The target is a restriction system protein Mrr-like N-terminal domain-containing protein from the Parcubacteria group.

Target sequence: MFKSSFPGKWGVEDLIVFSLYLSGKDKKQGLDFEDLTNECFKNFPQVFCLKKYPVWPDTRKLDRPLRDLRRKGLIKNDIKWRFFLTAKGEKIAREASKLLSQKKLFNF

Starting minibinder sequence: SKEIKAEIKRLSKRKKELKDLVENNKDFMEAIKNGSAKTPSARLAFSQLEELMVVASRIKELKAQL

Predicted starting complex, target first:
């Protein structure tokens, strides 16, 4: 995750982790599925839009990636199904942010 | 082919434009530092980063055809 051809090889899972990181104060309270979908869509519309109607989000893009991210220990949820970054997920997002801030986009 | 090389040149120009737009966006840099996409300008820069990934991938694909 975030390893190869950074950031040119970011997959859907990477974008979800990063969108949670970018959610500001909401990551402390957690984002439910609809709020997380909206956050992903607002930041990365090309990946998370409905292809036929790109002004609308495609919630299906999160189903399997969320399950996989939970299995990898990068996100967690509470009993109300609000999603949070784990400490591991937060660390990965901060490392990606550091690389972006150092203008390491030349690998594109 | 001349057509493939011309398209690579066009996409490379767009790639440089997108790289400059994202890297010089102060709201983008603040958002990644603070973990908060607060403004439409920052969200635009993330969408430009998304396009940059697509353009870079397309260039790589076209170069493999030469």
């Amino acid at each position: 995750m975030f390893k190869s051809s950074f950031p040119g090889k970011w997959g859907v899972e990477d974008l979800i982790v990063f969108s949670l990181y970018l959610s500001g104060k909401d990551k402390k309270q957690g984002l439910d599925f609809e709020d997380l979908t909206n956050e992903c869509f607002k930041n990365f519309p090309q990946v998370f839009c409905l292809k036929k109607y790109p002004v609308w989000p495609d919630t299906r893009k999160l189903d399997r990636p969320l399950r996989d991210l939970r299995r990898k220990g990068l996100i967690k949820n509470d009993i109300k199904w609000r999603f949070f970054l784990t400490a591991k997920g937060e660390k990965i997002a901060r490392e990606a942010s550091k690389l972006l801030s150092q203008k390491k986009l030349f690998n594109f | 082919s001349k057509e493939i090389k011309a398209e690579i040149k066009r996409l490379s120009k767009r790639k440089k434009e997108l790289k400059d737009l994202v890297e010089n966006n102060k709201d983008f840099m603040e958002a990644i530092k603070n973990g908060s996409a607060k403004t439409p300008s920052a969200r635009l820069a993330f969408s430009q980063l998304e396009e940059l990934m697509v353009v870079a991938s397309r260039i790589k694909e076209l170069k493999a055809q030469l």

All structures and binding changes here are computed predictions, not measurements.

Q: Is a gain, a loss or no change predicted from A37D with E51A?

A: A large loss. The binder's loop residue Ala37 rests against target Leu22 and shares a backbone hydrogen bond with it, while Glu51, in the binder's third helix, only grazes target Gln46. The variant has no reliable docked structure. A carboxylate beside leucine may be costly, but the two mutations cannot be judged separately. The starting design remains the template for the next step.

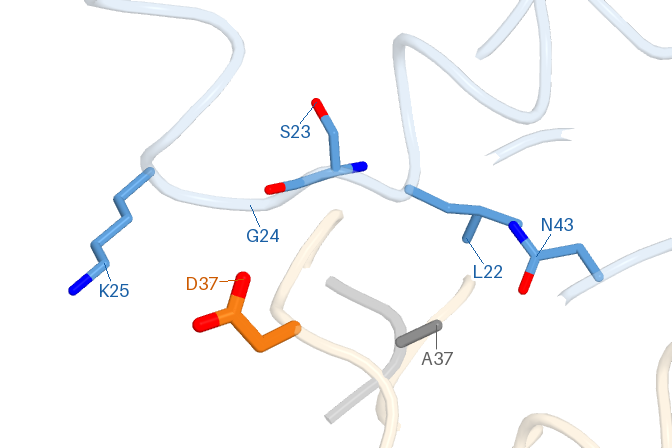
A37D overlaid on the template's pose, with the old side chain gray, the new one orange, and target residues including Leu22, Gly24 and Asn43 blue. Each close-up shows one of several predicted models, with close polar atoms joined by dashes; only those that persist from model to model count as bonds in the text.

Q: Is the E23D variant predicted to bind worse than the template?

A: No, they're comparable. Glu23, in the binder's first helix, lies against target Lys103 and Leu105. The shorter aspartate just brushes Lys103, so that packing seems to matter little. The template keeps Glu23.

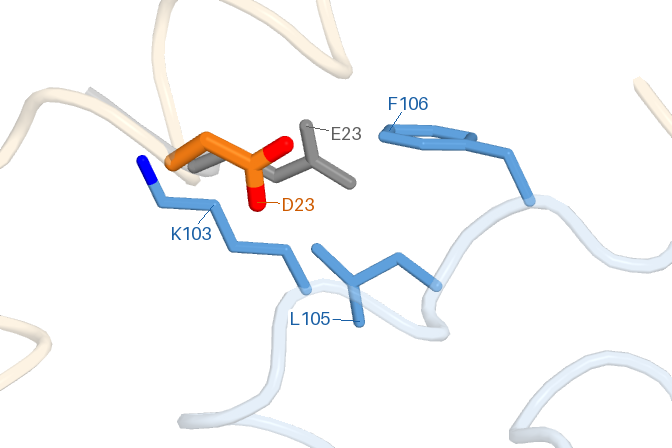
E23D with target Lys103, Leu105 and Phe106.

Q: Does F46A represent a predicted improvement in binding?

A: No; it is neither better nor worse. Phe46, in the binder's third helix, touches target Phe18, Leu22, Asn43 and Phe44. Alanine reaches only Asn43 and Phe44, but binder Leu49 now meets target Trp10, which may compensate. The template is unchanged.

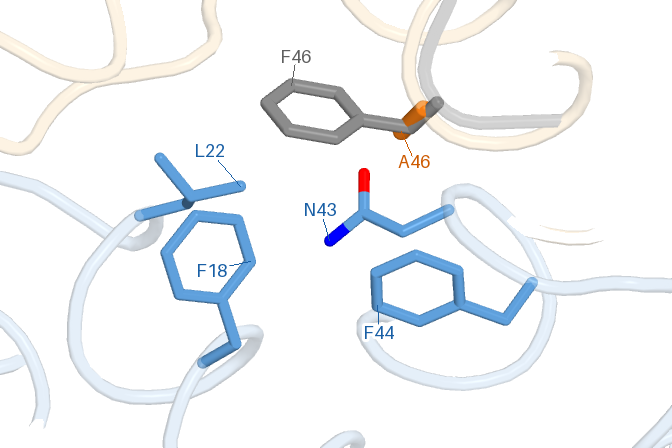
F46A with target Phe18, Leu22, Asn43 and Phe44.

Q: How is predicted binding affected by A37V with V54E?

A: Positively. Binder Val37 keeps the backbone hydrogen bond and the packing with target Leu22, and its branched hydrocarbon may fit there more snugly. In the third helix, binder Glu54 skims target Gln46 just as valine does. Elsewhere, binder Leu52 gains target Leu105 and binder Met53 loses target Pro7. Neither mutation can be credited alone, and both enter the template.

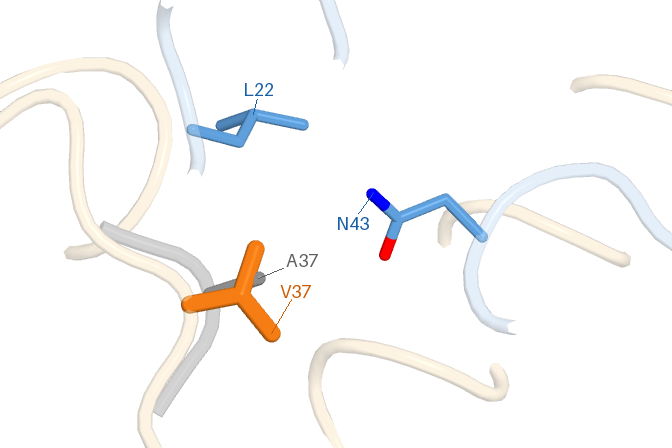
A37V with target Leu22 and Asn43.

Q: What is the predicted binding consequence of R43Y?

A: Decline. It is a large one. Arg43, in the binder's third helix, forms a salt bridge with target Glu39, hydrogen-bonds to Asn43 and lies against Lys42 despite their like charges. Tyrosine touches and hydrogen-bonds to Lys42 but gives up the other partners, and binder Val22, Glu23 and Leu52 part from target Leu105. Losing the charge pair is a likely cause. Arg43 stays.

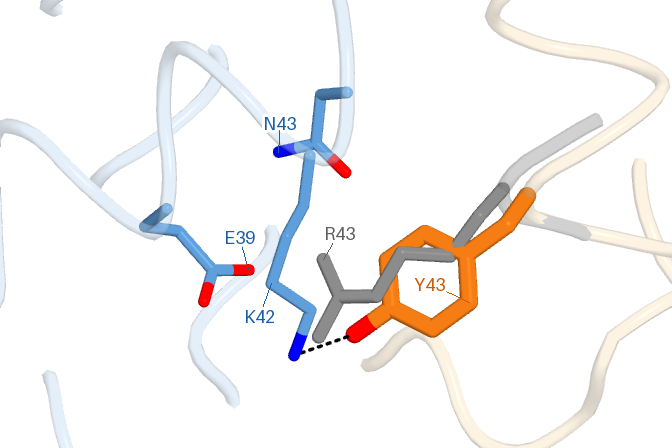
R43Y with target Glu39, Lys42 and Asn43.

Q: Should we expect a gain, a loss or no change from E23V?

A: No real change is predicted. In this template, binder Glu23 touches target Lys103, Leu105 and Phe106. Valine loses Leu105, while binder Lys19 picks up a hydrogen bond to the backbone of target Phe106. The negative charge appears dispensable here, but the mutation is not adopted.

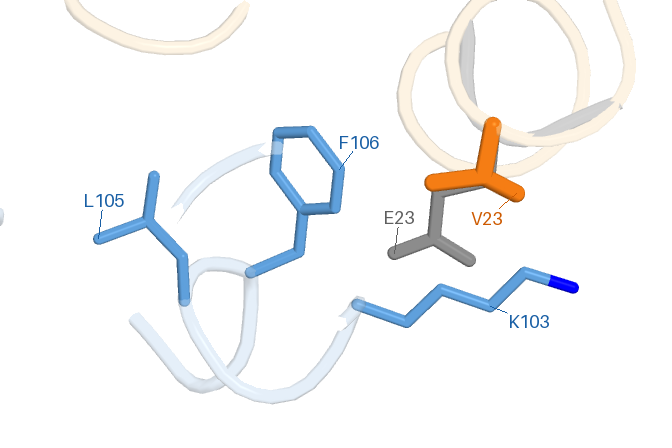
E23V with target Lys103, Leu105 and Phe106.

Q: Is the R43F variant expected to bind worse than the template?

A: Yes, much worse, and the model cannot place it on the target with confidence. Phenylalanine has neither the charge that pairs binder Arg43 with target Glu39 nor a donor for the hydrogen bond to target Asn43. As with tyrosine, a ring seems a poor substitute on this polar patch. The template stands.

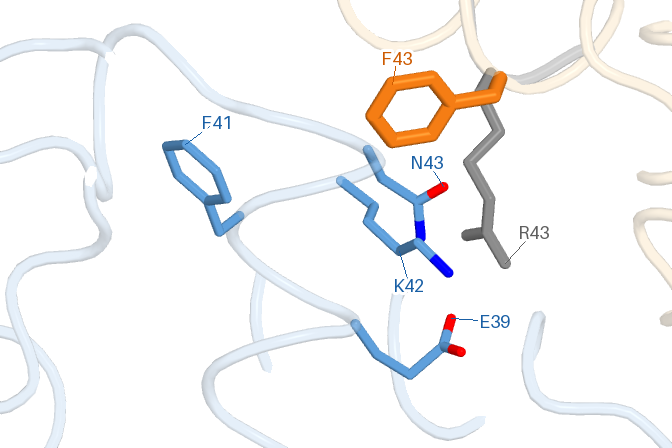
R43F overlaid on the template's pose, with target Glu39, Lys42 and Asn43.

Q: Does V22K with E50L improve predicted binding?

A: No, it is a large regression, with no dependable pose. Val22, in the binder's first helix, rests on target Leu105, where lysine would bring charge to a greasy contact. Glu50, in the third helix, lies along target Phe44, Pro45, Gln46 and Val47 and hydrogen-bonds to the backbone of the last two, which leucine's side chain cannot do. Either mutation could be responsible, and neither is kept.

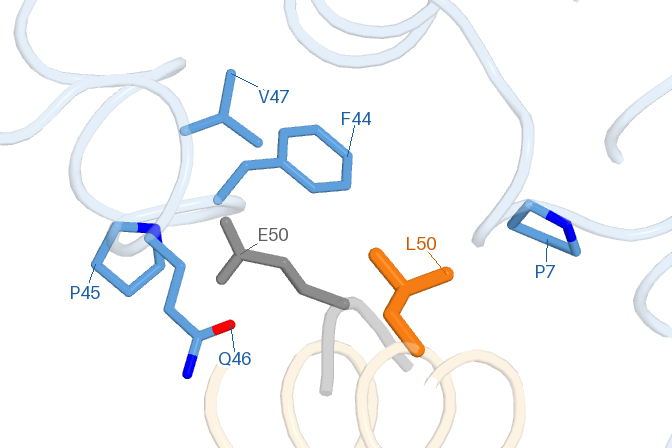
E50L with target Phe44, Pro45, Gln46 and Val47.

Q: How is modelled binding affected by F46A, now that the template carries Val37 and Glu54?

A: Positively. As before, binder Ala46 gives up target Phe18 and Leu22 but keeps Asn43 and Phe44, and binder Leu49 reaches target Trp10. Binder Leu52 also gains target Phe106, while binder Met53 loses target Phe108. Removing the ring may let the helix settle differently, though the contacts do not show why it helps only now. A mutation's effect can depend on the surrounding sequence. Ala46 joins the template.

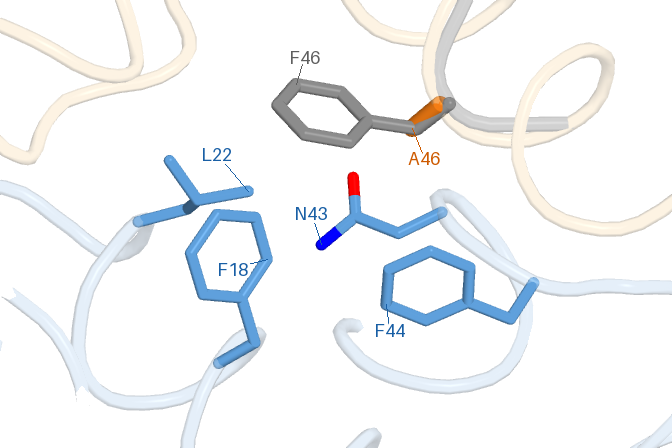
F46A with target Phe18, Leu22, Asn43 and Phe44.

Q: What verdict describes the predicted effect of E54M on binding?

A: None. Binder Glu54 has only glancing contact with target Lys9 and Gln46. Methionine settles against Gln46, but a nonpolar chain on this polar residue apparently adds little. The template retains Glu54.

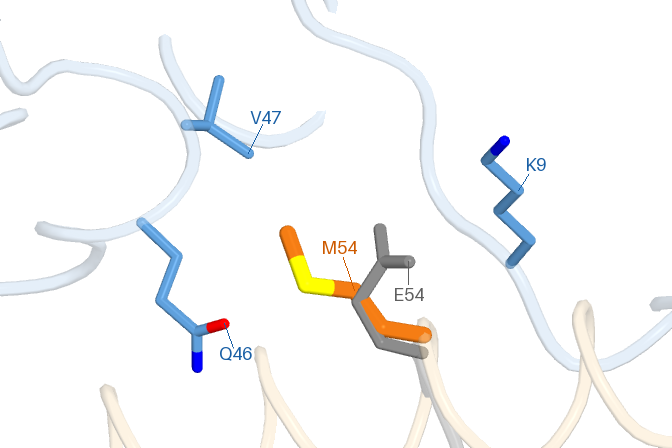
E54M with target Lys9, Gln46 and Val47.

Q: Does the model give a gain, a loss or no change for E23L with V37A?

A: A large loss. Binder Leu23 touches target Lys103 as glutamate does, and binder Ala37 keeps both its packing and its backbone bond with target Leu22, so the contacts offer little explanation. Since position 23 tolerates aspartate and valine, suspicion falls on the smaller side chain at 37, though this step does not isolate it. Both mutations are dropped.

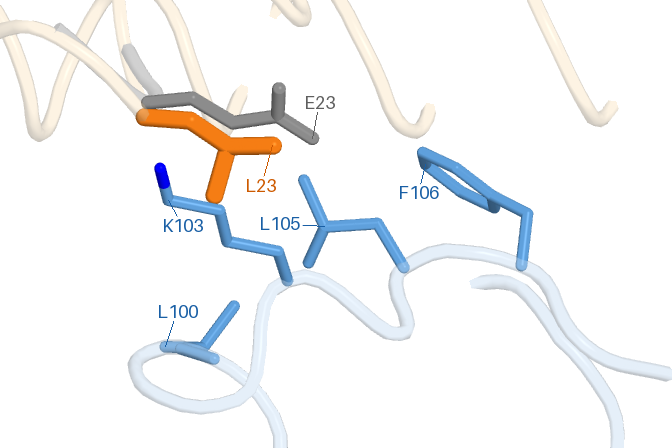
E23L with target Leu100, Lys103, Leu105 and Phe106.

Q: Is the K19L variant worse at binding than the template, as modelled?

A: Yes, far worse. Lys19, in the binder's first helix, lies against target Phe106, and so does leucine. Although leucine looks like a natural partner for an aromatic ring, it is disfavored for reasons the contacts do not reveal. Lys19 remains.

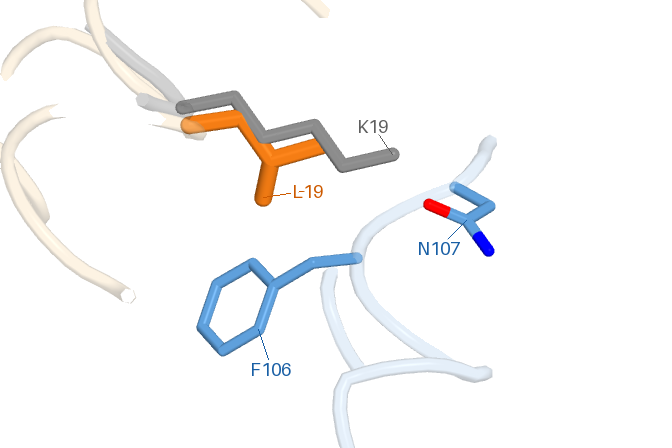
K19L with target Phe106 and Asn107.

Q: Does R43Q with A46M amount to a predicted improvement?

A: No, a large regression. Binder Gln43 hydrogen-bonds to target Asn43 and the Lys42 backbone, but has no salt bridge to Glu39. Binder Met46 reaches target Phe18 and Leu22, while binder Ile32 loses Phe18 and binder Ser47 loses target Asn43 and Pro45. The missing charge fits the other results at position 43, and methionine may also crowd its neighbors. Neither mutation is carried forward.

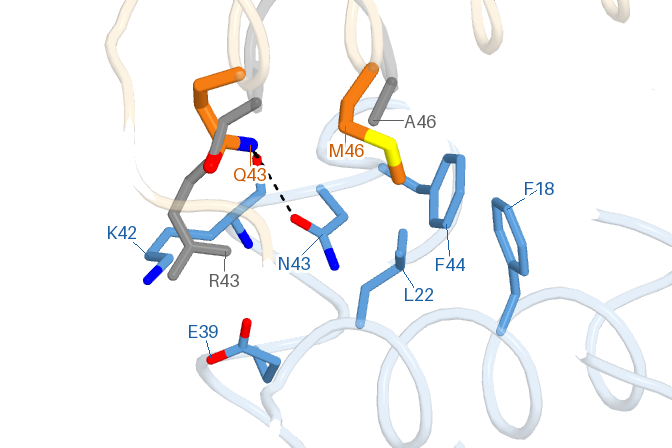
R43Q and A46M with target Phe18, Leu22, Glu39, Lys42, Asn43 and Phe44.

Q: How does E54D affect predicted binding?

A: It doesn't, really. Binder Asp54 turns a faint contact with target Lys9 into a salt bridge. Meanwhile, hydrogen bonds vanish between binder Ile32 and target Ser97 and between binder Glu50 and target Gln46. These changes may cancel, or a salt bridge here may simply be worth little. Glu54 stays.

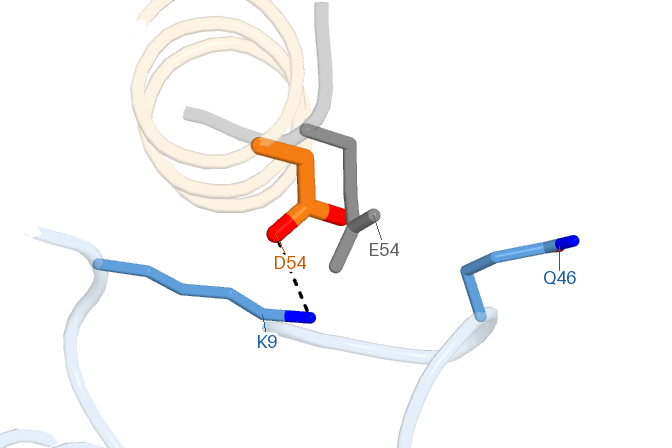
E54D with target Lys9 and Gln46.

Q: What is the computed binding consequence of K33L with E50G?

A: Decline. The drop is steep. In the binder's second helix, Leu33 packs against target Ser101, whereas lysine only brushes target Tyr21 and Arg94. Binder Gly50 loses glutamate's hydrogen bonds and nearly all its packing along target Phe44 to Val47. Binder Ala46 and Leu49 also lose target Phe44 and Trp10, respectively. Glycine probably leaves a gap and loosens the helix, but Leu33 may contribute. The template is unchanged.

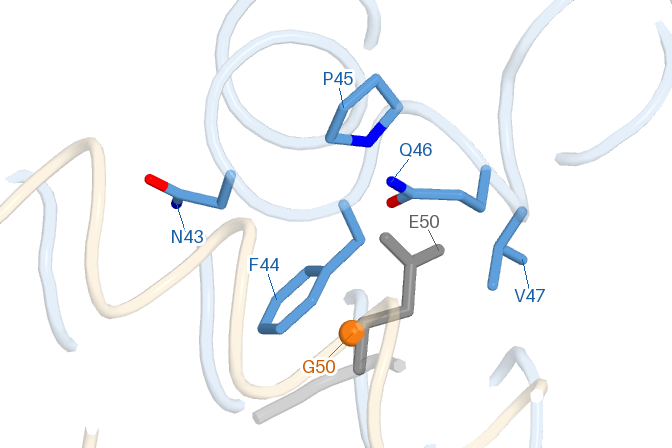
E50G with target Phe44, Pro45, Gln46 and Val47.

Q: Gain, loss or no change in predicted binding from I32T with A46S?

A: Loss, and a large one. Ile32, in the binder's second helix, nestles against target Phe18, Ser97 and Leu100. Threonine keeps the backbone hydrogen bonds to target Tyr21 and Ser97 but packs only against Leu100. Binder Ser46 gains a hydrogen bond to the backbone of target Asn43 and loses Phe44. Both mutations trade aromatic contact for a hydroxyl, which plausibly suits this hydrophobic surface poorly. Neither is kept.

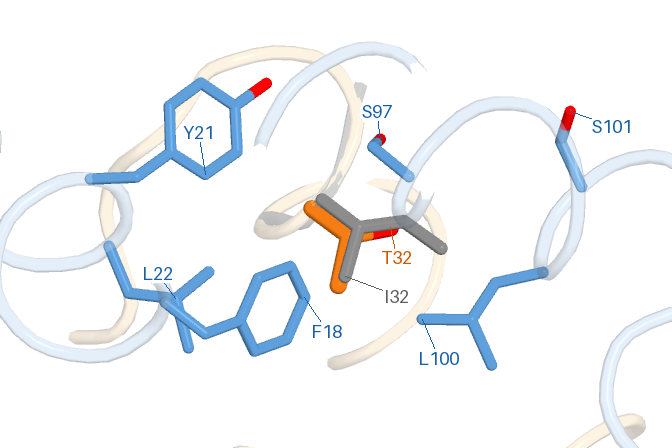
I32T with target Phe18, Tyr21, Ser97 and Leu100.

Q: Is V22Y predicted to leave binding worse than in the template?

A: Yes, far worse, with no trustworthy docked arrangement. Binder Val22 makes no consistent target contact in this template, so lost contacts do not account for the result. A bulky ring may obstruct the target or disturb the binder's own helices. Val22 is retained.

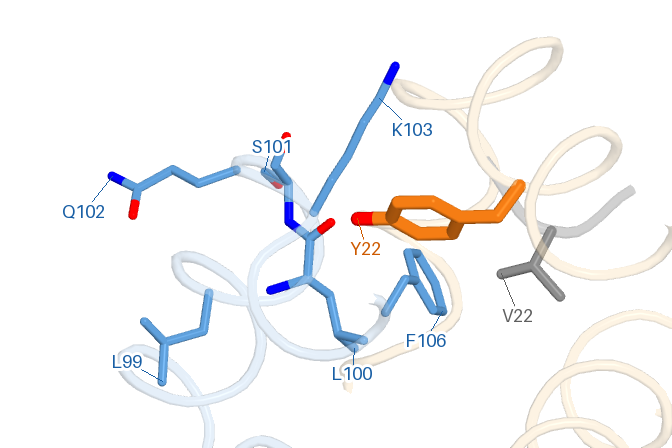
V22Y overlaid on the template's pose, with target Leu100, Lys103 and Phe106.

Q: Does the E23R variant represent an improvement in modelled binding?

A: No; the two are about level. Binder Arg23 keeps the contact with target Lys103 and adds Phe106, while binder Glu54 comes to rest on target Lys9. Even reversing the charge makes little difference, further suggesting that position 23 is permissive. Glu23 stays.

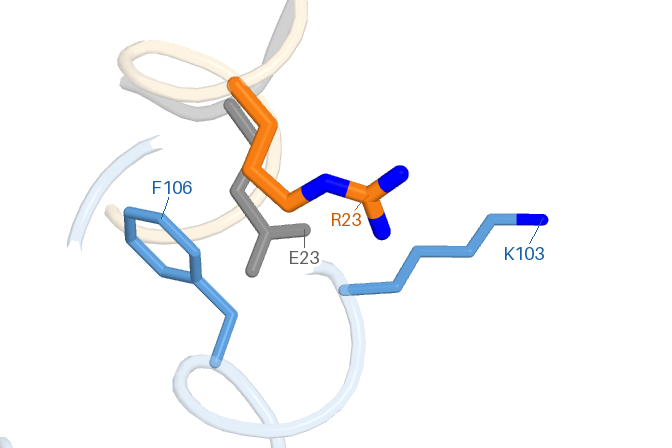
E23R with target Lys103 and Phe106.

Q: How is predicted binding affected by E50Y?

A: Positively. Binder Tyr50 gives up target Pro45 and glutamate's hydrogen bonds to the target backbone, yet keeps Phe44, Gln46 and Val47 and reaches Leu15. The binder's Ser47 gains a backbone hydrogen bond to target Gln46 and its Met53 meets target Phe6, though its Ile32 and Leu52 lose target Ser97 and Phe106, respectively. The broad ring probably covers this largely hydrophobic patch well enough to outweigh the lost bonds. Tyr50 enters the template.

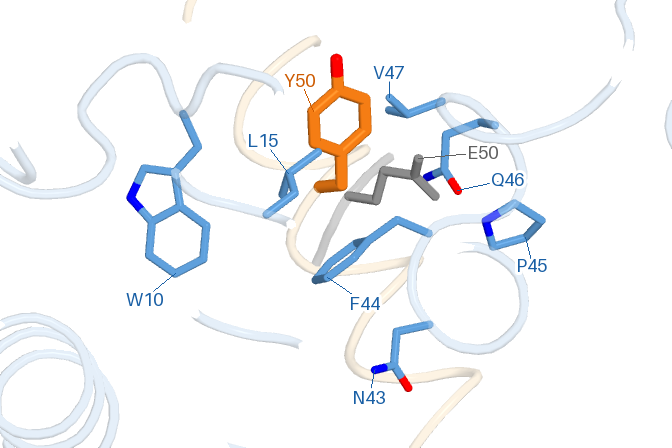
E50Y with target Leu15, Phe44, Gln46 and Val47.

The best design overall carries A37V, F46A, E50Y and V54E. It is predicted to bind far better than the starting design, with a confidently modelled interface.

Final sequence: SKEIKAEIKRLSKRKKELKDLVENNKDFMEAIKNGSVKTPSARLAASQLYELMEVASRIKELKAQL

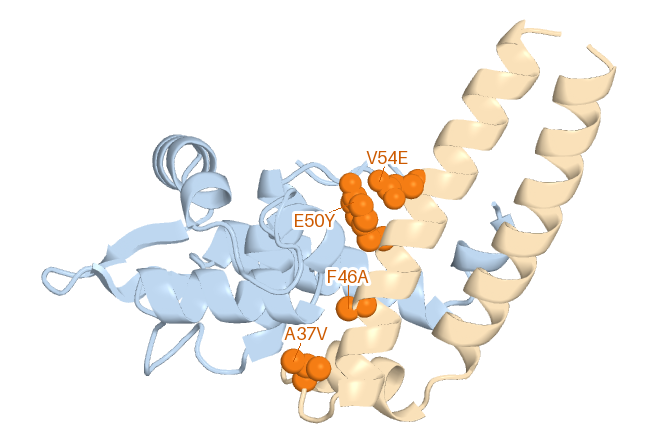
The final complex, with the target pale blue, the binder pale orange and side chains that differ from the start as orange spheres.

For this target, the predictions favor hydrophobic coverage alongside a well-placed positive charge. On the binder, they favor arginine at 43 to pair with target Glu39, tyrosine at 50 against target Leu15, Phe44 and Val47, and a small alanine at 46. With less certainty, since the mutations come in pairs, they favor isoleucine at 32 against target Phe18 and Leu100, and valine at 37 against target Leu22. Binder Lys19 and Val22, near target Leu105, are best left alone. Binder Lys15, Leu49, Leu52 and Met53 are untested but together cover target Phe6, Trp10, Leu100 and Phe108. Binder positions 23 and 54 accept varied side chains on their own.

The predictions disfavor uncharged replacements at binder position 43, leucine at 19 and tyrosine at 22. More tentatively, they warn against polar side chains at 32, 37 and 46, alanine at 37, lysine at 22, and glycine or leucine at 50.